# Designing a nanobody against ClpS

The target is the ATP-dependent Clp protease adapter protein ClpS from Spirochaetales.

Target sequence: MEKQNGNEVRETGNGVEAVVDSYNEIMEPRDCTVFLLNDDFTTKEFVVEVLTAIFHKGTEEATVLMETVHMQGKAAVGVYARDIAVTLAALTVKTARENGFPLRCELEEL

Starting nanobody, numbered sequentially along the chain: EVQLVESGGGLVQAGGSLRLSCVASGISIENQLMAWYRQPPGNERDWVATIFKSITVDADSVKGRFTVSRDNAKNTLYLQMNSLEPEDTATYYCWDAAGEIWGQGTLVTVSS

Computed backbone of the complex, before any changes:
């Protein structure tokens, strides 16, 4: 006999459902690191624009991060609550597509 | 002082529509990254929809039923919610990325 919907912990779409009181950690979304990934088509100027406009990096930091993406294949942009990380990643991808770029994001739970 | 104030929540029957407003003060929302989130009773906060300049992104769970927009003249962000379902019952929050500011929320209850 298998129960559905009765589990203590469940993802909602990509999220986590609250769990019983003994855990203490279930009421907060887990933090995620957002990464930008390198590709051969997204311009450096666009990556800097994403970092400044979406991720609120200063211009100097955004330039360093852009160069890290180019040189290392990816760069950690920041750590955010999971729902905020999803928001920023989704917007980044959508903005890239609207501008004709294949820029991708990855999220990694801490 | 920067504030976001949501309004327009209430009780609505399944299949109905509702428009939420988020009035900003102390900042201009023009071209800003802003979003709607919701917190169902007893559950974690969920992302609903995001707007940045003219670009919008919606969560799969609201699949084109919800539309985010803004009126720069009124400094107001909107969420048009159509085809409401009981699972849309939640407190809805407006969020501004630049200020890292949340509103106090407006409750939407969708009855069967």
């Amino acid at each position: 006999m298998e129960k559905q919907n009765g589990n203590e912990v469940r993802e909602t779409g990509n999220g986590v459902e609250a769990v019983v009181d003994s855990y203490n950690e279930i009421m907060e979304p887990r933090d995620c690191t957002v990464f930008l990934l390198n590709d051969d088509f997204t311009t450096k100027e666009f990556v800097v624009e994403v970092l400044t406009a979406i991720f609120h990096k200063g211009t100097e930091e955004a330039t360093v991060l852009m160069e890290t993406v180019h040189m290392q294949g990816k760069a950690a942009v920041g750590v955010y609550a999971r729902d905020i990380a999803v928001t920023l990643a989704a917007l980044t991808v959508k903005t890239a597509r609207e501008n004709g770029f294949p820029l991708r994001c990855e999220l990694e739970e801490l | 002082e920067v504030q976001l104030v949501e309004s327009g929540g209430g009780l609505v029957q399944a299949g109905g529509s509702l428009r939420l407003s988020c009035v900003a003060s102390g900042i201009s929302i023009e071209n800003q990254l802003m979003a709607w989130y919701r917190q169902p009773p007893g559950n974690e906060r969920d992302w609903v929809a995001t707007i940045f300049k003219s670009i919008t992104v919606d969560a799969d769970s609201v699949k084109g039923r919800f539309t985010v927009s803004r009126d720069n003249a009124k400094n107001t962000l909107y969420l048009q919610m159509n085809s409401l379902e009981p699972e849309d019952t939640a407190t809805y929050y407006c969020w501004d990325a630049a200020g890292e500011i949340w509103g106090q929320g407006t409750l939407v209850t969708v009855s069967s």

All complexes described here are models, and the binding outcomes drawn from them are predictions, not measurements.

## The CDR2 loop

What does I55V do in the binder's CDR2?

Predicted binding is reduced. In the starting design, I55 lies against L91, K94, T95 and E98 on a target helix. Valine is one carbon shorter, and the variant cannot be placed reliably on the target, so there are no new contacts to explain the loss. The starting design remains the template, the best design so far, on which each variant is built.

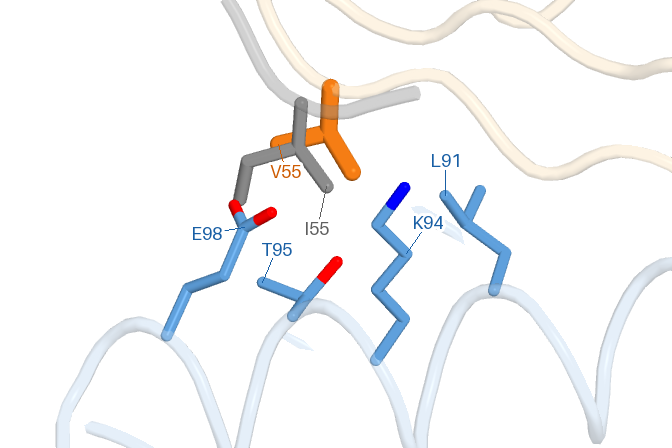
I55V is shown beside target L91, K94, T95 and E98, with the old side chain in gray, the new one in orange and target residues in blue. Here and below, any dashes link polar atoms that lie close in one sampled model; the discussion ignores those that don't recur across predictions.

How does K53R, in the same loop, compare?

It ranks far higher in silico and becomes the template. Both lysine and arginine form a salt bridge with E49 on another target helix, but the binder's pose shifts. Arginine's longer reach and flat guanidinium group may hold the carboxylate in a geometry that suits the rest of the interface better.

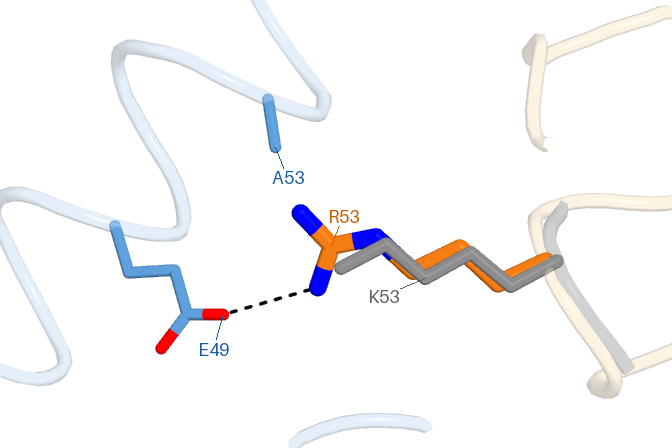
K53R is shown with target E49 and A53, the old binder laid onto the new pose.

## CDR2 and the neighboring loops

What happens with I55Y+A98K, which changes both CDR2 and CDR3?

The calculation strongly disfavors it. In the shifted template, binder I55 touches target K94 and T95, and binder A98 rests against H56 in a target loop. Both replacements are larger, and the variant finds no dependable pose. Crowding is plausible, but it cannot be assigned to either substitution.

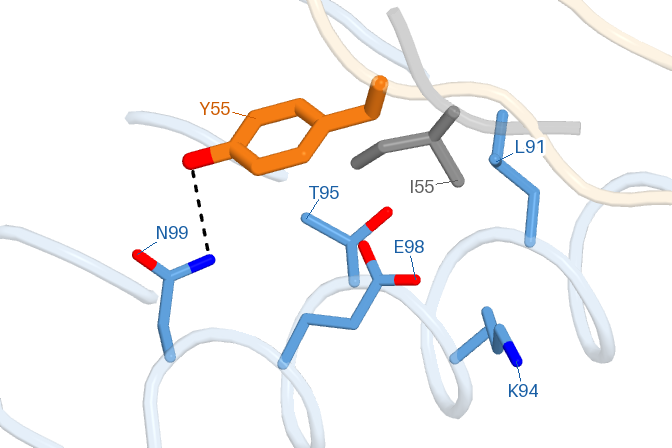
I55Y is shown with target L91, K94, T95, E98 and N99.

How does the binder respond to F52D+R53H+A98Q?

Predicted binding is greatly reduced, and the model leaves the binder's placement uncertain. Binder F52 covers a hydrophobic patch of target A53, I54 and L91, where a charged aspartate would be costly to bury. Histidine, shorter than arginine and mostly neutral, is a poor partner for target E49. Glutamine also adds bulk beside target H56, so any of these changes could contribute.

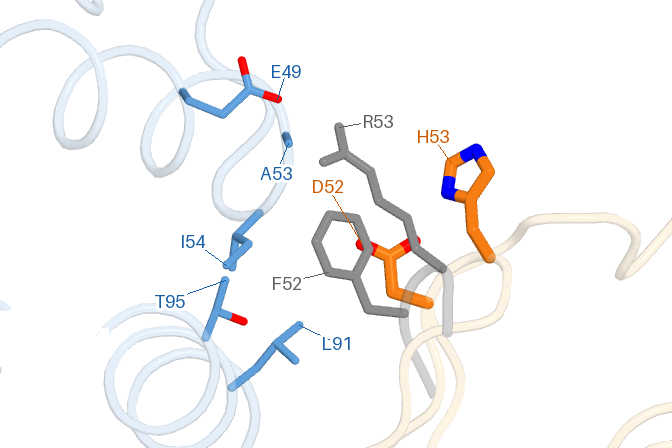
F52D and R53H are shown with target E49, A53, I54, L91 and T95.

What comes of L33K+I55R+A59N?

This variant underperforms badly in silico, with no reliable pose. L33 in the binder's CDR1 sits against target I54 and L91, so lysine brings a charge to a nonpolar surface. Arginine at binder position 55 could be repelled by target K94. Binder A59, in CDR2, has no persistent contact to lose, and the effects cannot be separated.

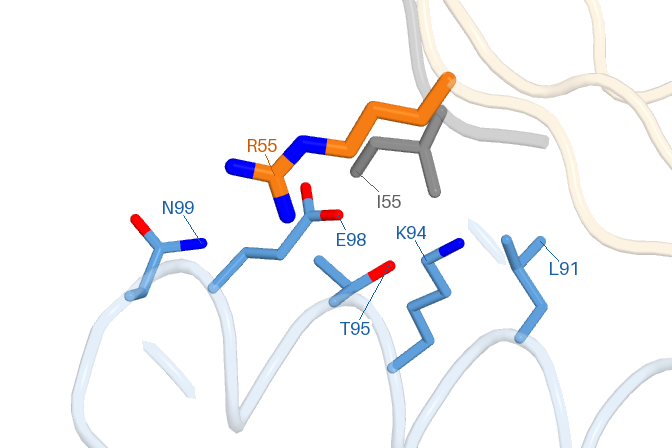
I55R is shown with target L91, K94, T95, E98 and N99, the variant laid onto the template's pose.

Where does F52K+I55L+A59K rank?

It ranks far lower, and the calculation does not settle on a binding mode. Lysine replaces the ring that covers target A53, I54 and L91, which is a likely cost. Leucine also changes the branching next to target K94 and T95, and binder position 59 gains a charge, so the result does not test position 52 alone.

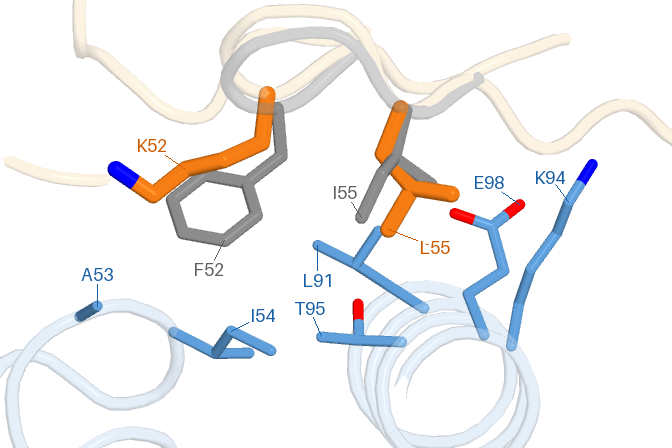
I55L and F52K are shown with target A53, I54, L91, K94, T95 and E98, the variant laid onto the template's pose.

What is the effect of F52W+I55V+A97S?

Predicted binding is improved, and all three substitutions enter the template. Binder W52 keeps phenylalanine's contacts with target A53, I54 and L91 and extends to T95. Binder V55 lies against target L91, K94 and E98, whereas isoleucine touched K94 and T95. In CDR3, S97 makes a hydrogen bond to target H56, where alanine had no lasting contact.

I55V alone was disfavored in the starting design, so its effect may depend on its neighbors, perhaps by leaving room for the larger tryptophan. Alternatively, the other substitutions may outweigh its cost.

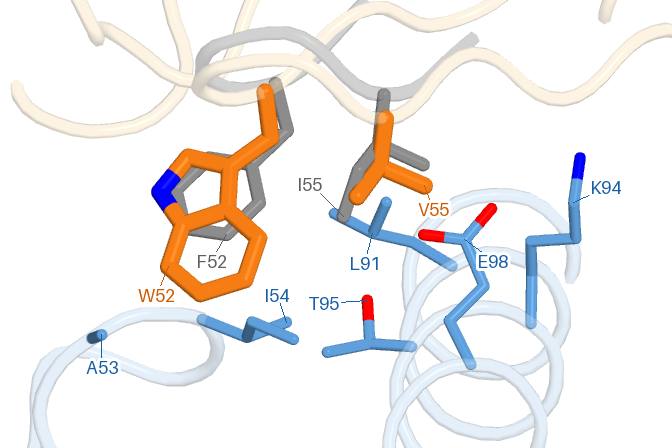
F52W and I55V are shown with target A53, I54, L91, K94, T95 and E98.

How does V55R+S97T fare?

The predicted effect is strongly negative, and no trustworthy pose emerges. Arginine might pair with target E98, but it replaces a compact contact with a long, charged chain beside target K94. Threonine keeps the hydroxyl that serine offers target H56 while adding a methyl group. Both variants with R55 have lost their pose, though neither isolates it.

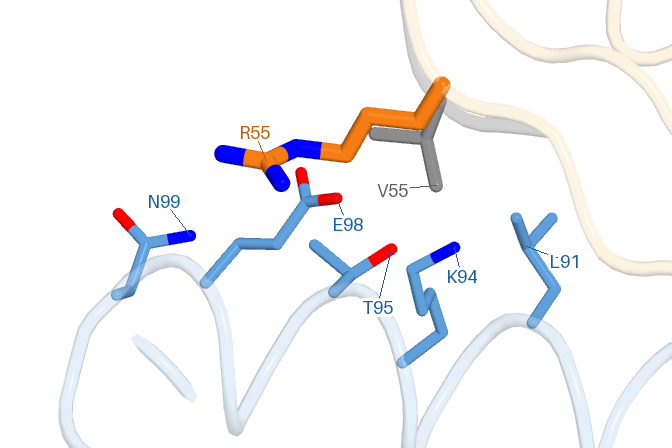
V55R is shown with target L91, K94, T95, E98 and N99, the variant laid onto the template's pose.

What about V55T+A98R?

It underperforms the template in silico. Binder T55 keeps valine's contacts with target L91, K94 and E98 and adds a hydrogen bond to E98. Binder R98, like the alanine it replaces, only grazes target H56. The contacts do not explain the loss, although the new bond may not repay the cost of taking a hydroxyl out of water.

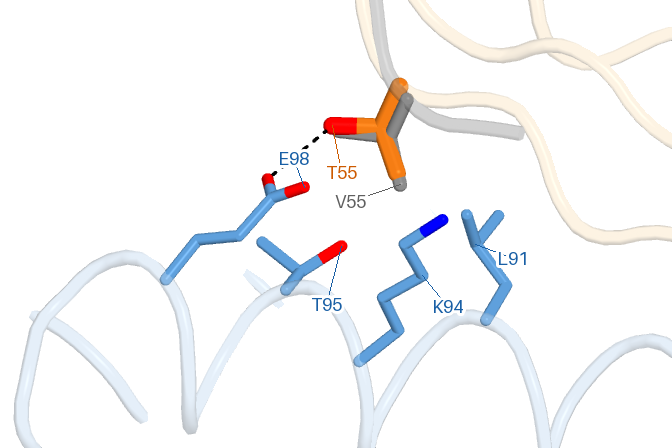
V55T is shown with target L91, K94, T95 and E98.

What follows from M34V+T56E, in CDR1 and CDR2?

The calculation favors this pair, and it becomes the template. Neither methionine nor valine at binder position 34 makes a sustained target contact, and binder E56 keeps the backbone hydrogen bond that threonine made to target K94. The gain is therefore not visible in the contacts. Longer-range attraction between glutamate and that lysine, or a subtle change in how the loops are supported, is possible.

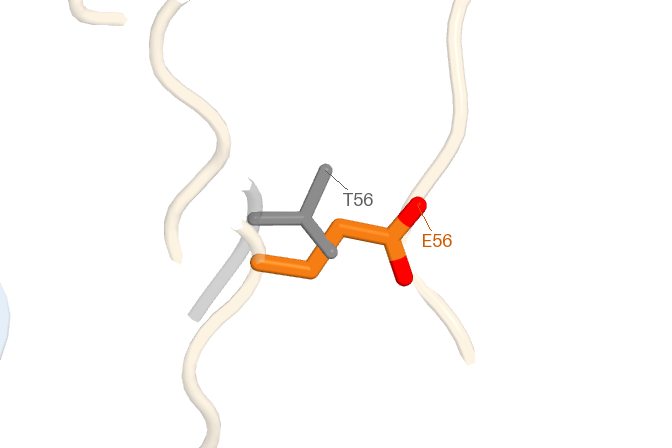
T56E is shown in close-up, with no target residue near enough to be drawn.

## Around target T87 and H56

How much does T50S, at the base of CDR2, matter?

Predicted binding is sharply reduced. Binder T50 fits against T87 on a target helix, while serine, lacking the methyl group, only brushes it. Framework W47 gains a hydrogen bond to target T87, but binder L33 loses contact with target I54. Since this is the only substitution, the methyl group appears to matter for seating this part of the interface.

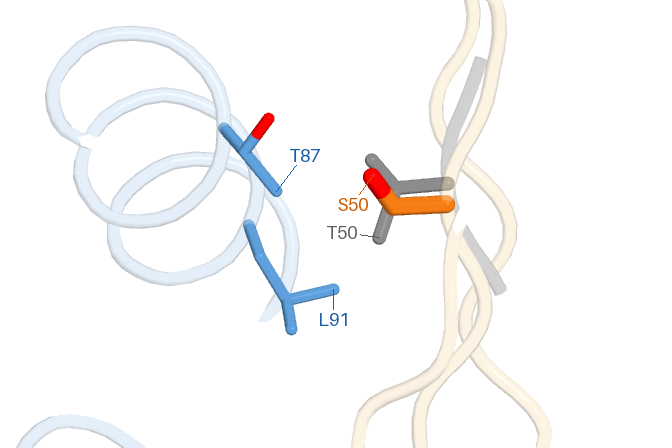
T50S is shown with target T87 and L91.

What does S97A+A98S do to CDR3?

Moving the hydroxyl along by one residue is heavily disfavored by the calculation. Binder A97 loses the hydrogen bond to target H56 and hardly reaches it. Binder S98 sits more closely against that histidine without restoring the bond, and binder V57 loses contact with target K94. This suggests that the hydroxyl's exact position matters, though both substitutions could contribute.

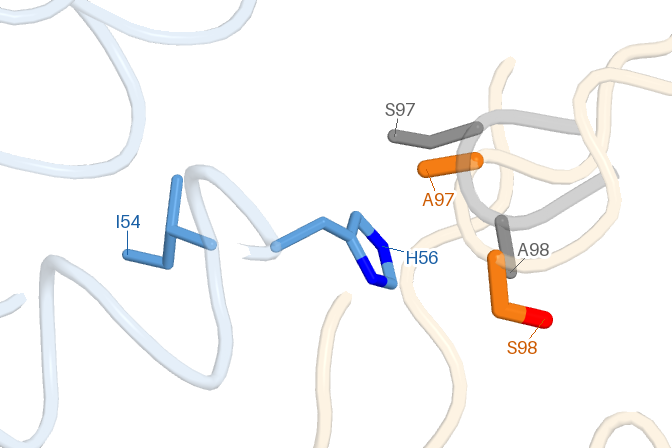
S97A and A98S are shown with target I54 and H56.

How does L33F+A98G compare with the template?

It ranks much lower in silico. Binder F33 keeps leucine's contacts with target I54 and L91 and adds T87 and L88, while binder G98 stays in marginal contact with target H56. Elsewhere, framework E44 comes away from target P29, and binder V55 from target E98. The larger ring may push the binder out of its fit, or glycine may loosen CDR3.

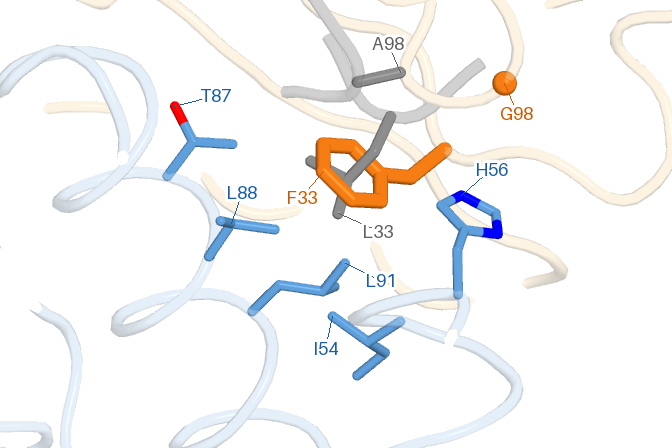
L33F and A98G are shown with target I54, H56, T87, L88 and L91.

What results from A35T+S97Y, in CDR1 and CDR3?

The predicted effect is negative. Binder T35 makes fuller contact with target T87 than alanine does. Binder Y97 trades serine's hydrogen bond to target H56 for one to the backbone of target F55, and lies against target H56, Y80 and L88. Binder W47 and V55 also gain contact with target D83 and T95, respectively.

However, binder L33 loses target I54, and binder W52 loses target T95. The added bulk may disturb hydrophobic contacts worth more than the new ones.

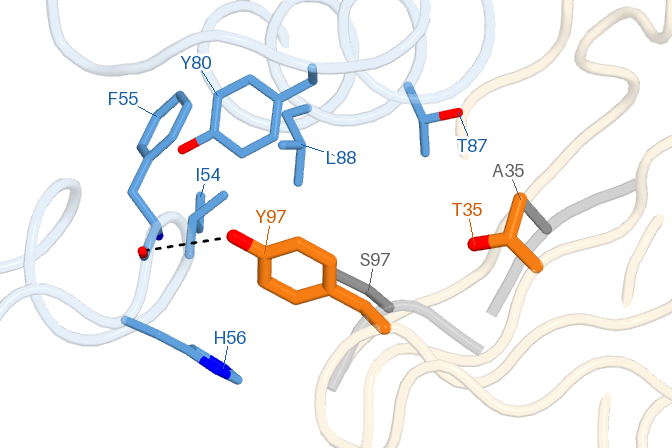
S97Y and A35T are shown with target I54, F55, H56, Y80, T87 and L88.

## Around target L91

What difference does V57I make in CDR2?

Predicted binding is greatly reduced. Isoleucine touches the same target residues as valine, A90, L91 and K94, so the contacts alone give no explanation. Because the substitution stands alone, a reasonable inference is that this site has little room for an extra carbon.

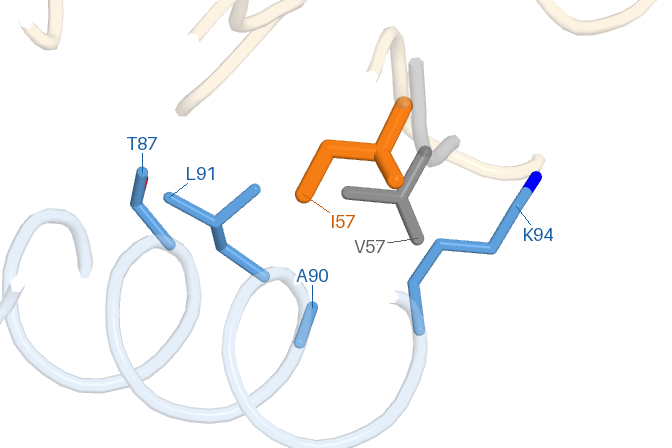
V57I is shown with target T87, A90, L91 and K94.

How does V55T+D58Y+S97G perform?

It underperforms by a wide margin in silico. Binder T55 again keeps valine's contacts and adds a hydrogen bond to target E98. Binder position 58, in CDR2, makes no regular contact as aspartate or tyrosine. Binder G97 bonds to target H56 through its backbone in place of serine's bond, and W47 gains a hydrogen bond to target T87. These contacts do not account for the loss; a more flexible CDR3 or the polar group at position 55 may be involved.

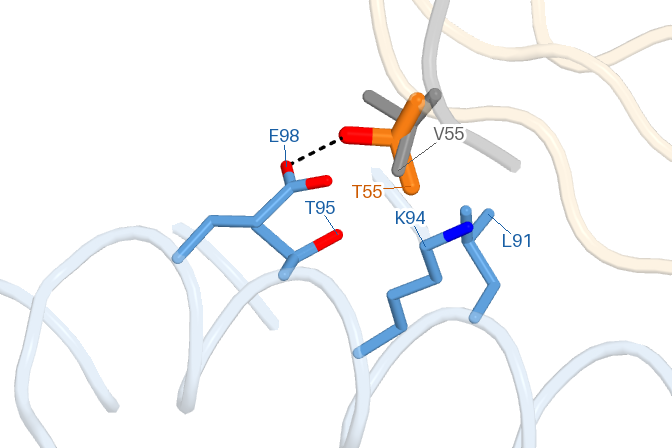
V55T is shown with target L91, K94, T95 and E98.

What happens with W52S+S97R?

The calculation strongly disfavors the pair. Binder S52 touches only target L91, giving up tryptophan's coverage of A53, I54 and T95. Binder R97 loses the hydrogen bond to target H56, bonding instead to the backbone of target I54 and lying against H56 and L88. Binder W47 gains a hydrogen bond to target T87, but L33 loses target I54 and R53 loses its salt bridge with target E49. Removing the ring plausibly unsettles CDR2, though the arginine may share responsibility.

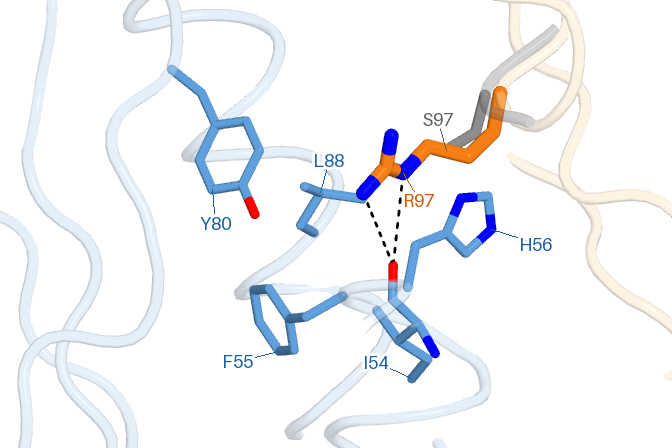
S97R is shown with target I54, F55, H56, Y80 and L88.

## What ClpS asks of a binder

The best design carries M34V+F52W+K53R+I55V+T56E+A97S. It ranks far higher than the start in predicted binding, and its interface is modeled with confidence.

Final sequence: EVQLVESGGGLVQAGGSLRLSCVASGISIENQLVAWYRQPPGNERDWVATIWRSVEVDADSVKGRFTVSRDNAKNTLYLQMNSLEPEDTATYYCWDSAGEIWGQGTLVTVSS

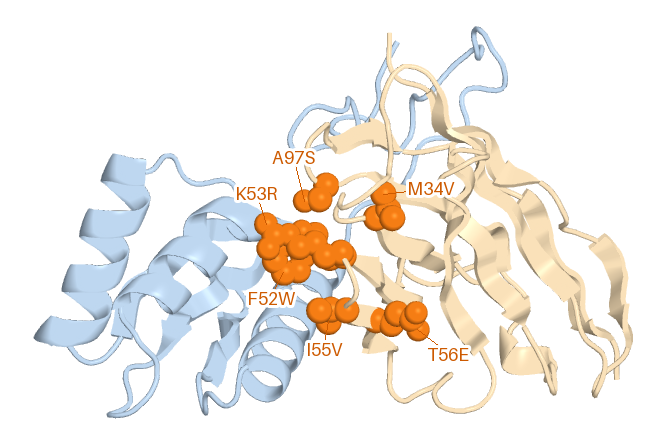
The whole final complex is shown with the target in pale blue, the binder in pale orange and the side chains that differ from the start as orange spheres.

The predictions favor a close hydrophobic fit over target I54 and L91, supplied by binder L33, an aromatic ring at position 52, and compact V55 and V57. The clearest evidence comes from single substitutions: arginine over lysine at binder position 53, opposite target E49; threonine over serine at 50, against target T87; and valine over isoleucine at 57. Binder S97, bonding to target H56, is favored only as part of a combination, as are W52, V55, V34 and E56.

The binder's framework supplies the rest of the modeled interface, though these contacts were never varied. E44 and R45 form salt bridges with target R82 and D83, and Y37 hydrogen-bonds to target T87. Binder W47 covers target V86, T87 and A90, Y93 meets target I26, and W95 in CDR3 meets target I84.

The predictions disfavor variants that put charge at binder positions 33, 52 or 55, remove the ring at 52, or replace S97 or A98, although all those changes came in combinations. Extra contacts or hydrogen bonds are no guarantee of a higher rank. What the calculations favor is keeping the nonpolar center snug, with the salt bridge to target E49 and the hydrogen bond to target H56 intact.